A tyrosine on a surface loop is the landmark of this site, which also takes in hydrophobic side chains on nearby strands. The target is a bacterial peptidase S24/S26A/S26B/S26C domain-containing protein, and the binder is an antibody Fv.

Target sequence: MLDSALYRGQHLFALRVQGNSMRGAGILDGDLAICTPRQYAQNGEIVVALIHGEEATVKRFFSHSDHVELRPENPDYAVMRYGFDEVLVQGRVVGIQRVMETG

Starting antibody: VH: EVQLVQSGAEVKKPGESLKISCKGSGYTKTADWIGWVRQMPGKGLEWMGLIMEFVGYTEYSPSFQGQVTISADKSITTAYLQWSSLKASDTAMYYCARLLRLVRKSSLSWGQGTLVTVSS VL: DIVMTQTPLSSPVTLGQPASISCRSSQSLLYSDGYTFLSWLQQRPGQPPRLLIYEASKQASGVPDRFSGSGAGTDFTLKISRVEAEDVGVYYCMQYLEFPYTFGGGTKVEIK

The predicted pose of the binder on its target:
Amino acid sequence: MLDSALYRGQHLFALRVQGNSMRGAGILDGDLAICTPRQYAQNGEIVVALIHGEEATVKRFFSHSDHVELRPENPDYAVMRYGFDEVLVQGRVVGIQRVMETG
Amino acid sequence: EVQLVQSGAEVKKPGESLKISCKGSGYTKTADWIGWVRQMPGKGLEWMGLIMEFVGYTEYSPSFQGQVTISADKSITTAYLQWSSLKASDTAMYYCARLLRLVRKSSLSWGQGTLVTVSS
Amino acid sequence: DIVMTQTPLSSPVTLGQPASISCRSSQSLLYSDGYTFLSWLQQRPGQPPRLLIYEASKQASGVPDRFSGSGAGTDFTLKISRVEAEDVGVYYCMQYLEFPYTFGGGTKVEIK
């Protein structure tokens, strides 16, 4: 259940996180990523992006003069580089919901 | 270059259902945002809603929430606008629009329009 | 909803003379990254709308150089430097910062 006071005034969707590439940002495998729909991003924002129109990923977005980087928050994963037309931002991650056995 | 082709004009009676379509050309499987815009006779433009096919999210403008259904079939790159029970006040031109923002540019492409006439 | 106010309602222009259309938004369209979420559209008689300007001042592909956009924050202007017969139609500003996206009321450009 999303806290409506925390996300008031935002249009939201949710995606299930698979994998650990964003562990350093506190996003764990199995988390529910709460997203606002966006086709744009600022450098450093955590986004949901579609690669080549087919593969979805959650990463930090960085636009440079000649390419885009999708950066993990986990040293075990590589920074991915793409051309400007290879990456479509679909949303910005604004929160996480996690079910815990205690608490 | 994306082309949007809409289904043909419709003449309907109040209370009838209707589903009109907007097909994208070019086989792009990008996660396009497809929206619907109403233009009442002699009036301006108003966004009705949009669908983000990749994430399965549909958002409606408040005045259209509950009045229409927006859906899509990704396998044939087609978006739909439908009414369960038309009213005479639904008489209008309906445009679909594709909103795509790449990192270095934006585009907004329009279908040719579908005229819906609802009269008794 | 962000309200878009467009003036004038009608702009009759002598062929070859300039036209200027104003648009005001009820809140700033400038995002924190410097992007301004304002577009200008043209609707010729009997045709669908067409994108002319995005990001307040950038020309869309295939748009003649005589069309230019300017402004920031809440006040925006579309200029046609020399109006041609094919420029007859209704022009709309549109904000796309937050949904529902909203249009100005339109400005009819016509030849005197």

All structures and outcomes here are computed predictions about the interface, not measurements. Antibody residues are marked heavy or light and numbered sequentially along each chain. The parent sequence is the best design so far.

## Mutant 1

Problem: Heavy threonine 28 to lysine is paired with light phenylalanine 37 to methionine. The threonine has no steady contact, while the phenylalanine rests against target Tyr40. Is the pair predicted to favour binding?

Solution: Yes, and both changes carry forward. Light Met37 keeps the Tyr40 contact, and heavy Lys28 grazes target His52. Heavy Met52 now reaches target Phe13 and Gln90, so the benefit may come from the interface resettling.

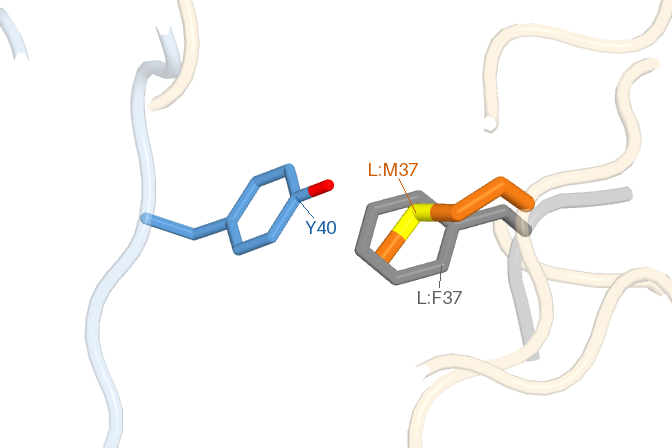
Light phenylalanine 37 to methionine beside target Tyr40, with the old side chain gray, the new one orange and the target blue. Throughout, dashed lines are the polar contacts of just the one model drawn; only those that persist from model to model count as bonds in the text.

## Mutant 2

Problem: Heavy methionine 52 to leucine comes with heavy phenylalanine 54 to glutamate. The methionine touches target Phe13, Pro37 and Gln90, and the phenylalanine meets Leu50 and Ala56. Is predicted binding diminished?

Solution: Yes, greatly. No reliable bound structure emerges. A charge against hydrophobic residues may be costly, as may branching at heavy 52, but the effects cannot be separated.

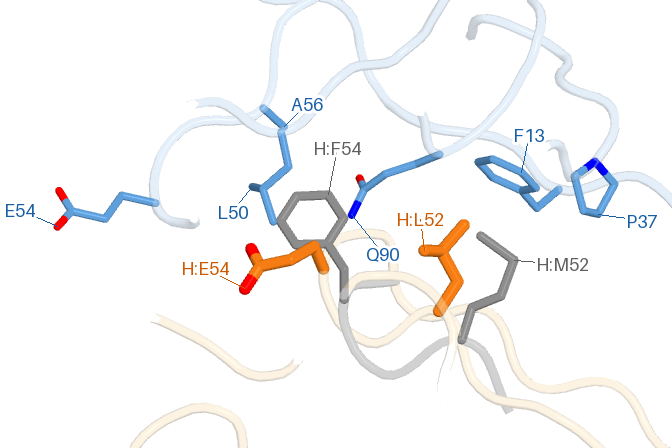
Heavy methionine 52 to leucine and phenylalanine 54 to glutamate, near target Phe13, Pro37 and Leu50.

## Mutant 3

Problem: Heavy tyrosine 57 to phenylalanine joins heavy arginine 101 to isoleucine. The tyrosine lies against target Phe13 and Pro37, the arginine against Gln39 and Tyr40. How does this mutant compare?

Solution: It probably matches the parent sequence, which stays. Heavy Phe57 adds target His11 and Leu12, while heavy Ile101 keeps only Gln39. Neither the hydroxyl nor the positive charge seems essential.

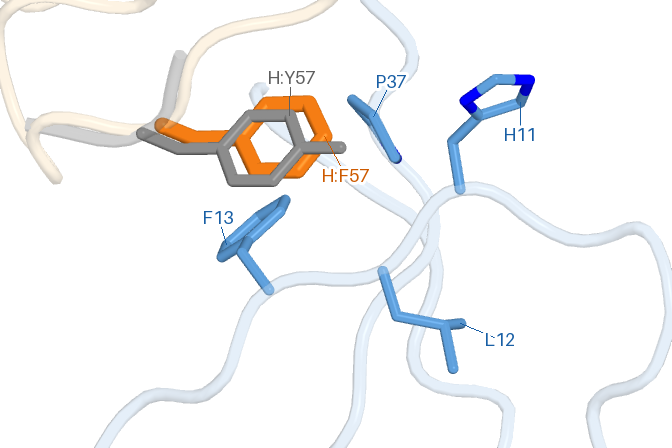
Heavy tyrosine 57 to phenylalanine, near target His11, Leu12, Phe13 and Pro37.

## Mutant 4

Problem: Heavy tyrosine 57 to glutamate accompanies heavy leucine 99 to isoleucine. The tyrosine touches target Phe13 and Pro37, and the leucine's backbone hydrogen-bonds to Gln39. Is the mutant expected to bind more tightly?

Solution: No, less tightly. Heavy Ile99 preserves the backbone bond. Heavy Glu57 hydrogen-bonds to target His11 but leaves Pro37, and heavy Trp33 loses its hydrogen bond to target Gln90. With heavy Met52 also losing contacts, the new bond apparently cannot compensate.

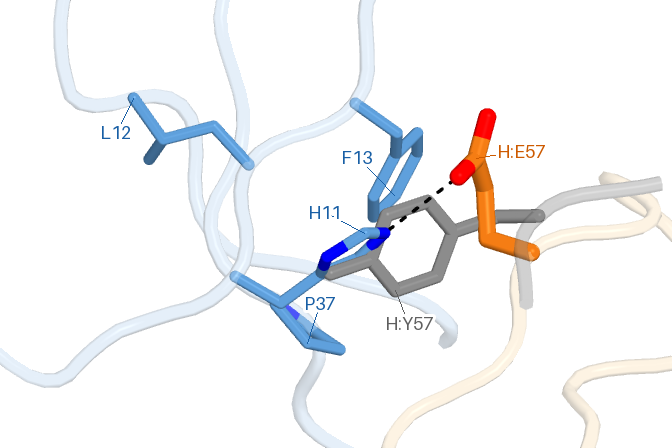
Heavy tyrosine 57 to glutamate, near target His11, Phe13 and Pro37.

## Mutant 5

Problem: Heavy tyrosine 57 to arginine replaces the ring on target Phe13 and Pro37. Heavy valine 103 to leucine alters the contact with target Phe61, Val68 and Phe84. Predicted gain, loss or no change?

Solution: Loss. Heavy Leu103 keeps the same partners, but heavy Arg57 only brushes target Phe13. Lost ring packing is a plausible cause, though the larger leucine may contribute.

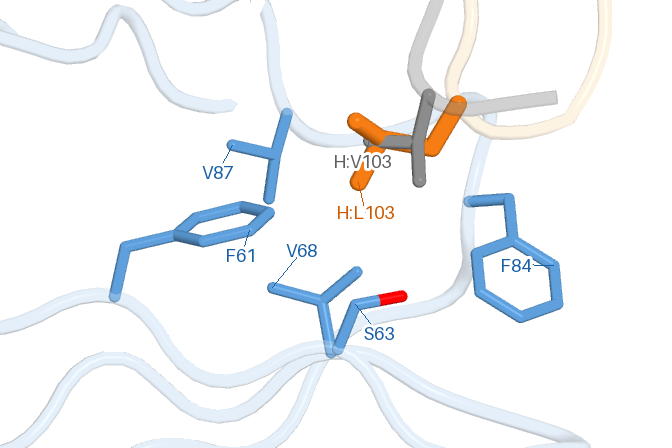
Heavy valine 103 to leucine, near target Phe61, Val68 and Phe84.

## Mutant 6

Problem: Heavy alanine 31 to serine comes with heavy methionine 52 to lysine. The alanine skims target Leu50, Leu88 and Gln90, and the methionine sits against Phe13, Pro37 and Gln90. Would you expect a favourable prediction?

Solution: No, it is strongly unfavourable, and the complex cannot be modelled reliably. Lysine resembles methionine in length, but burying its charge is probably expensive. The serine's share is unknown.

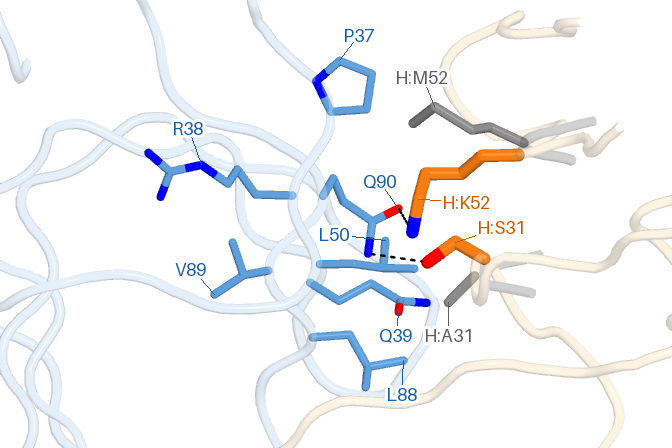
Heavy alanine 31 to serine and methionine 52 to lysine, near target Pro37, Leu88 and Gln90.

## Mutant 7

Problem: Heavy lysine 28 to glutamine joins heavy valine 55 to methionine. The lysine grazes target His52, and the valine touches Phe13 and Leu15. Does modelled binding weaken?

Solution: No, it is about level, and the parent sequence stays. Heavy Gln28 has no steady partner. Heavy Met55 trades target Leu15 for Val48, Leu50 and Gln90, suggesting room for a larger side chain.

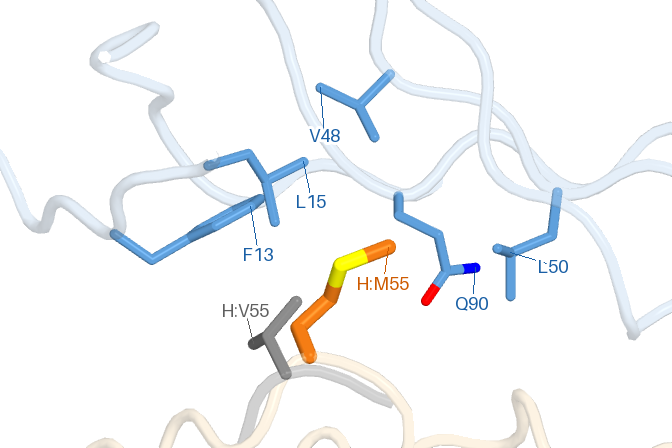
Heavy valine 55 to methionine, near target Phe13, Val48 and Leu50.

## Mutant 8

Problem: Heavy methionine 52 to phenylalanine alters the contact with target Phe13, Pro37 and Gln90. Heavy phenylalanine 54 to valine alters that with target Leu50 and Ala56. How does the pair fare?

Solution: It probably falls far below the parent sequence, and no dependable bound arrangement appears. Both replacements are hydrophobic, so shape is the likely issue: the ring may crowd heavy 52, or valine may leave a gap.

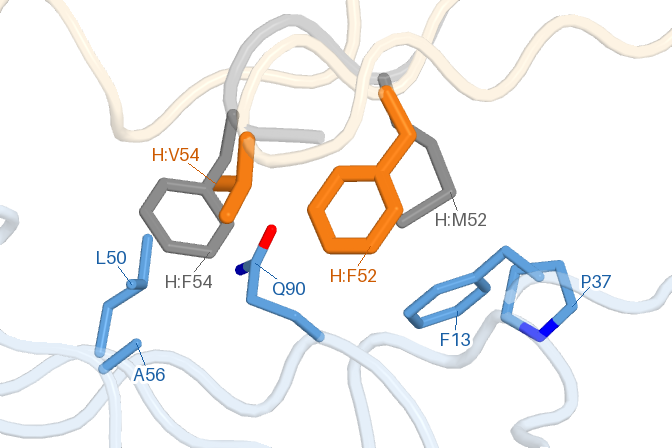
Heavy methionine 52 to phenylalanine and phenylalanine 54 to valine, near target Phe13, Pro37 and Leu50.

## Mutant 9

Problem: Heavy valine 55 to phenylalanine accompanies light tyrosine 31 to phenylalanine. The valine touches target Phe13 and Leu15, while the tyrosine lies along Arg38 and Tyr40, hydrogen-bonding to Arg38. Is tighter binding predicted?

Solution: Yes, and both changes are kept. Heavy Phe55 retains its partners and adds target Val48, Leu50, Ala56 and Gln90. Light Phe31 gives up the hydrogen bond but reaches target Ala41. Fuller coverage of the hydrophobic strands may explain the gain, though neither change is tested alone.

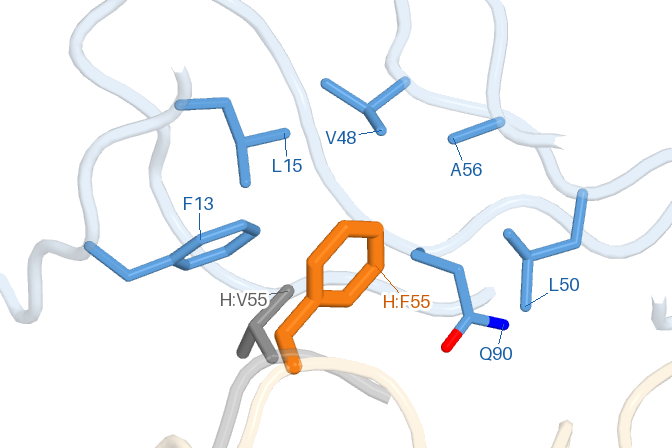
Heavy valine 55 to phenylalanine, near target Phe13, Leu15, Val48 and Leu50.

## Mutant 10

Problem: Heavy arginine 101 to glutamine joins light phenylalanine 31 to valine. The arginine meets target Gln39 and Tyr40, and the phenylalanine meets Arg38, Tyr40 and Ala41. Computed gain, loss or no change?

Solution: No real change, so neither is kept. Heavy Gln101 hydrogen-bonds to the backbone of target Gln39, and light Val31 touches target Tyr40 and Gln42. New polar contacts may offset lost packing.

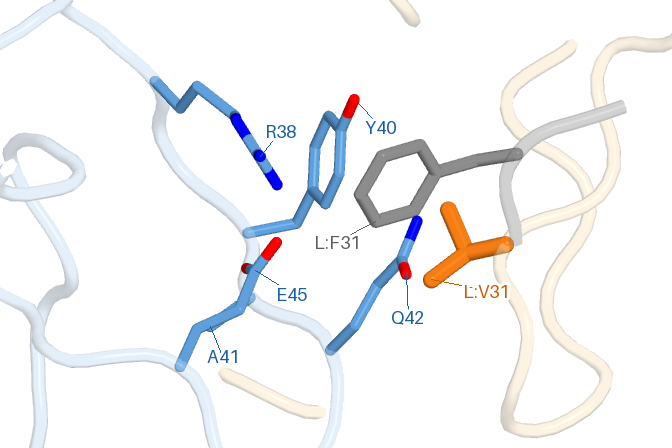
Light phenylalanine 31 to valine, near target Arg38, Tyr40 and Gln42.

## Mutant 11

Problem: Heavy tryptophan 33 to lysine comes with heavy valine 103 to leucine. The tryptophan covers target Pro37, Arg38 and Gln39 and hydrogen-bonds to Gln90. The valine meets target Phe61, Val68 and Phe84. Is the predicted effect favourable?

Solution: No, it is very unfavourable. Heavy Lys33 touches only target Gln39, and heavy Leu103 misses target Val68. Losing the broad indole ring probably matters most, although this leucine also appears in the weaker Mutant 5.

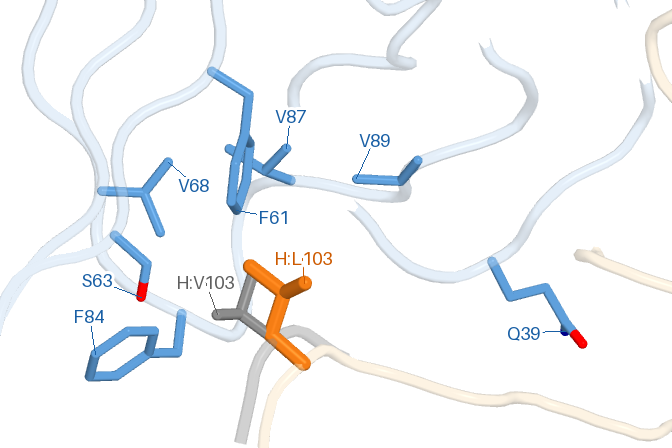
Heavy valine 103 to leucine, near target Phe61, Val68 and Phe84.

## Mutant 12

Problem: Heavy leucine 100 to glutamine accompanies light serine 32 to aspartate. The leucine touches target Leu88, and the serine hydrogen-bonds to Gln42. Is computed binding diminished?

Solution: No, it is about the same, and the parent sequence stands. Both new residues touch the same partners, although light Asp32 lacks the hydrogen bond. These positions appear tolerant.

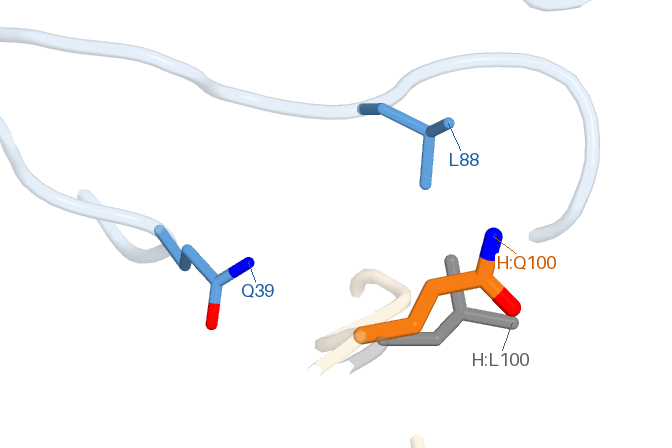
Heavy leucine 100 to glutamine, near target Gln39 and Leu88.

## Mutant 13

Problem: Heavy leucine 99 to isoleucine joins light phenylalanine 99 to leucine. The former bonds to target Gln39 through its backbone, and the latter rests on target His11 and Pro37. How would you rate this mutant?

Solution: It probably outperforms the parent sequence, and replaces it. Heavy Ile99 keeps its bond. Light Leu99 keeps its packing and adds a backbone hydrogen bond to target His11, perhaps because a smaller side chain lets the loop approach. Either change could contribute.

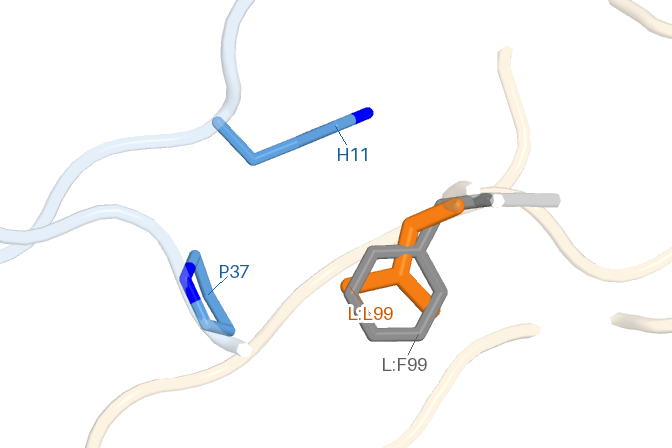
Light phenylalanine 99 to leucine, near target His11 and Pro37.

## Mutant 14

Problem: Heavy tryptophan 33 to alanine comes with heavy isoleucine 99 to glutamate. The tryptophan spans target Pro37 to Gln39 and bonds to Gln90, while the isoleucine's backbone bonds to Gln39. Is modelled binding tighter?

Solution: No, it is far weaker, with no trustworthy placement on the target. Removing the indole probably leaves a cavity, and the new charge may add to the cost.

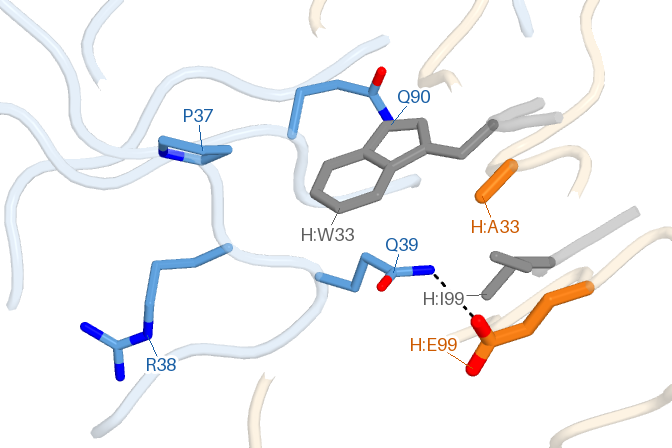
Heavy tryptophan 33 to alanine and isoleucine 99 to glutamate, near target Pro37, Gln39 and Gln90.

## Mutant 15

Problem: Heavy tyrosine 57 to histidine accompanies heavy arginine 101 to isoleucine. The tyrosine now touches target Leu12, Phe13 and Pro37, and the arginine touches Gln39. Predicted gain, loss or no change?

Solution: Gain, and both are kept. Heavy His57 touches only target Phe13, but heavy Glu59 gains a hydrogen bond to target His11 and contact with Pro37. Heavy Ile101 meets target Gln39 and Tyr40. That isoleucine also appears in the neutral Mutant 3, so histidine may help by making room for heavy Glu59, though the parent sequences differ.

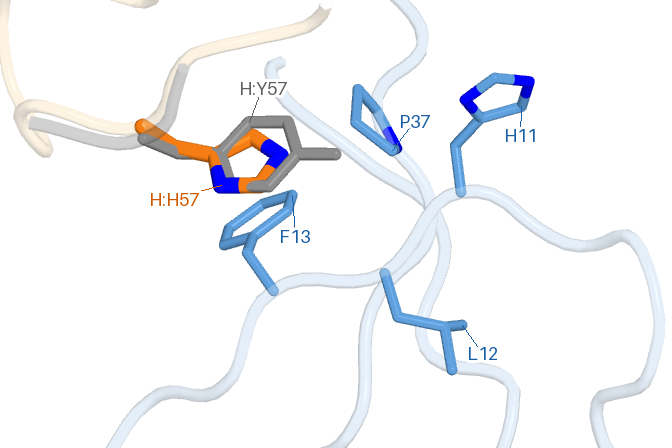
Heavy tyrosine 57 to histidine, near target His11, Phe13 and Pro37.

## What the target wants

Mutant 15 is the best design overall, predicted to bind far better than the start. It carries heavy Lys28, Phe55, His57, Ile99 and Ile101, with light Phe31, Met37 and Leu99.

Final sequence: VH: EVQLVQSGAEVKKPGESLKISCKGSGYKKTADWIGWVRQMPGKGLEWMGLIMEFFGHTEYSPSFQGQVTISADKSITTAYLQWSSLKASDTAMYYCARILILVRKSSLSWGQGTLVTVSS VL: DIVMTQTPLSSPVTLGQPASISCRSSQSLLFSDGYTMLSWLQQRPGQPPRLLIYEASKQASGVPDRFSGSGAGTDFTLKISRVEAEDVGVYYCMQYLELPYTFGGGTKVEIK

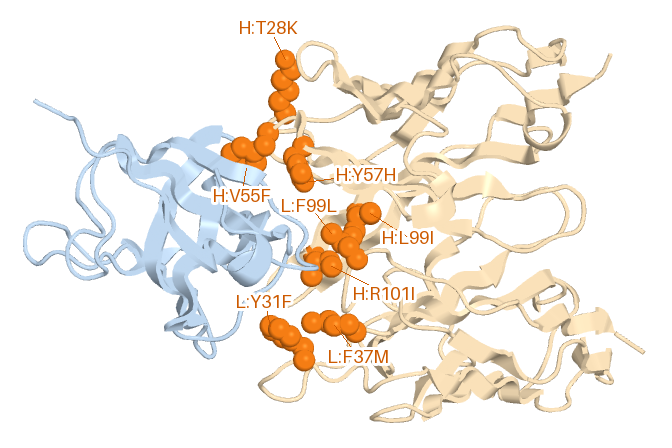
The final complex, with the target pale blue, the antibody pale orange and changed side chains as orange spheres.

The predictions favour a core of heavy Trp33 across target Pro37 to Gln39, flexible heavy Met52 beside target Phe13 and Gln90, and aromatic rings at heavy 54 and 55 around target Leu50. Heavy 57 seems to suit a ring, and heavy 103 a compact valine against target Phe61, Val68 and Phe84.

Around target Tyr40, the favoured design places hydrophobic side chains at light 31, light 37 and heavy 101, with backbone hydrogen bonds from light Tyr96 and Leu97. Heavy Glu59 and light Leu99 hold target His11.

Because changes come in pairs, individual roles remain inferences. Still, the predictions argue against shrinking heavy Trp33, reshaping heavy 52 and 54 together, putting charge into that core, or placing glutamate or arginine at heavy 57.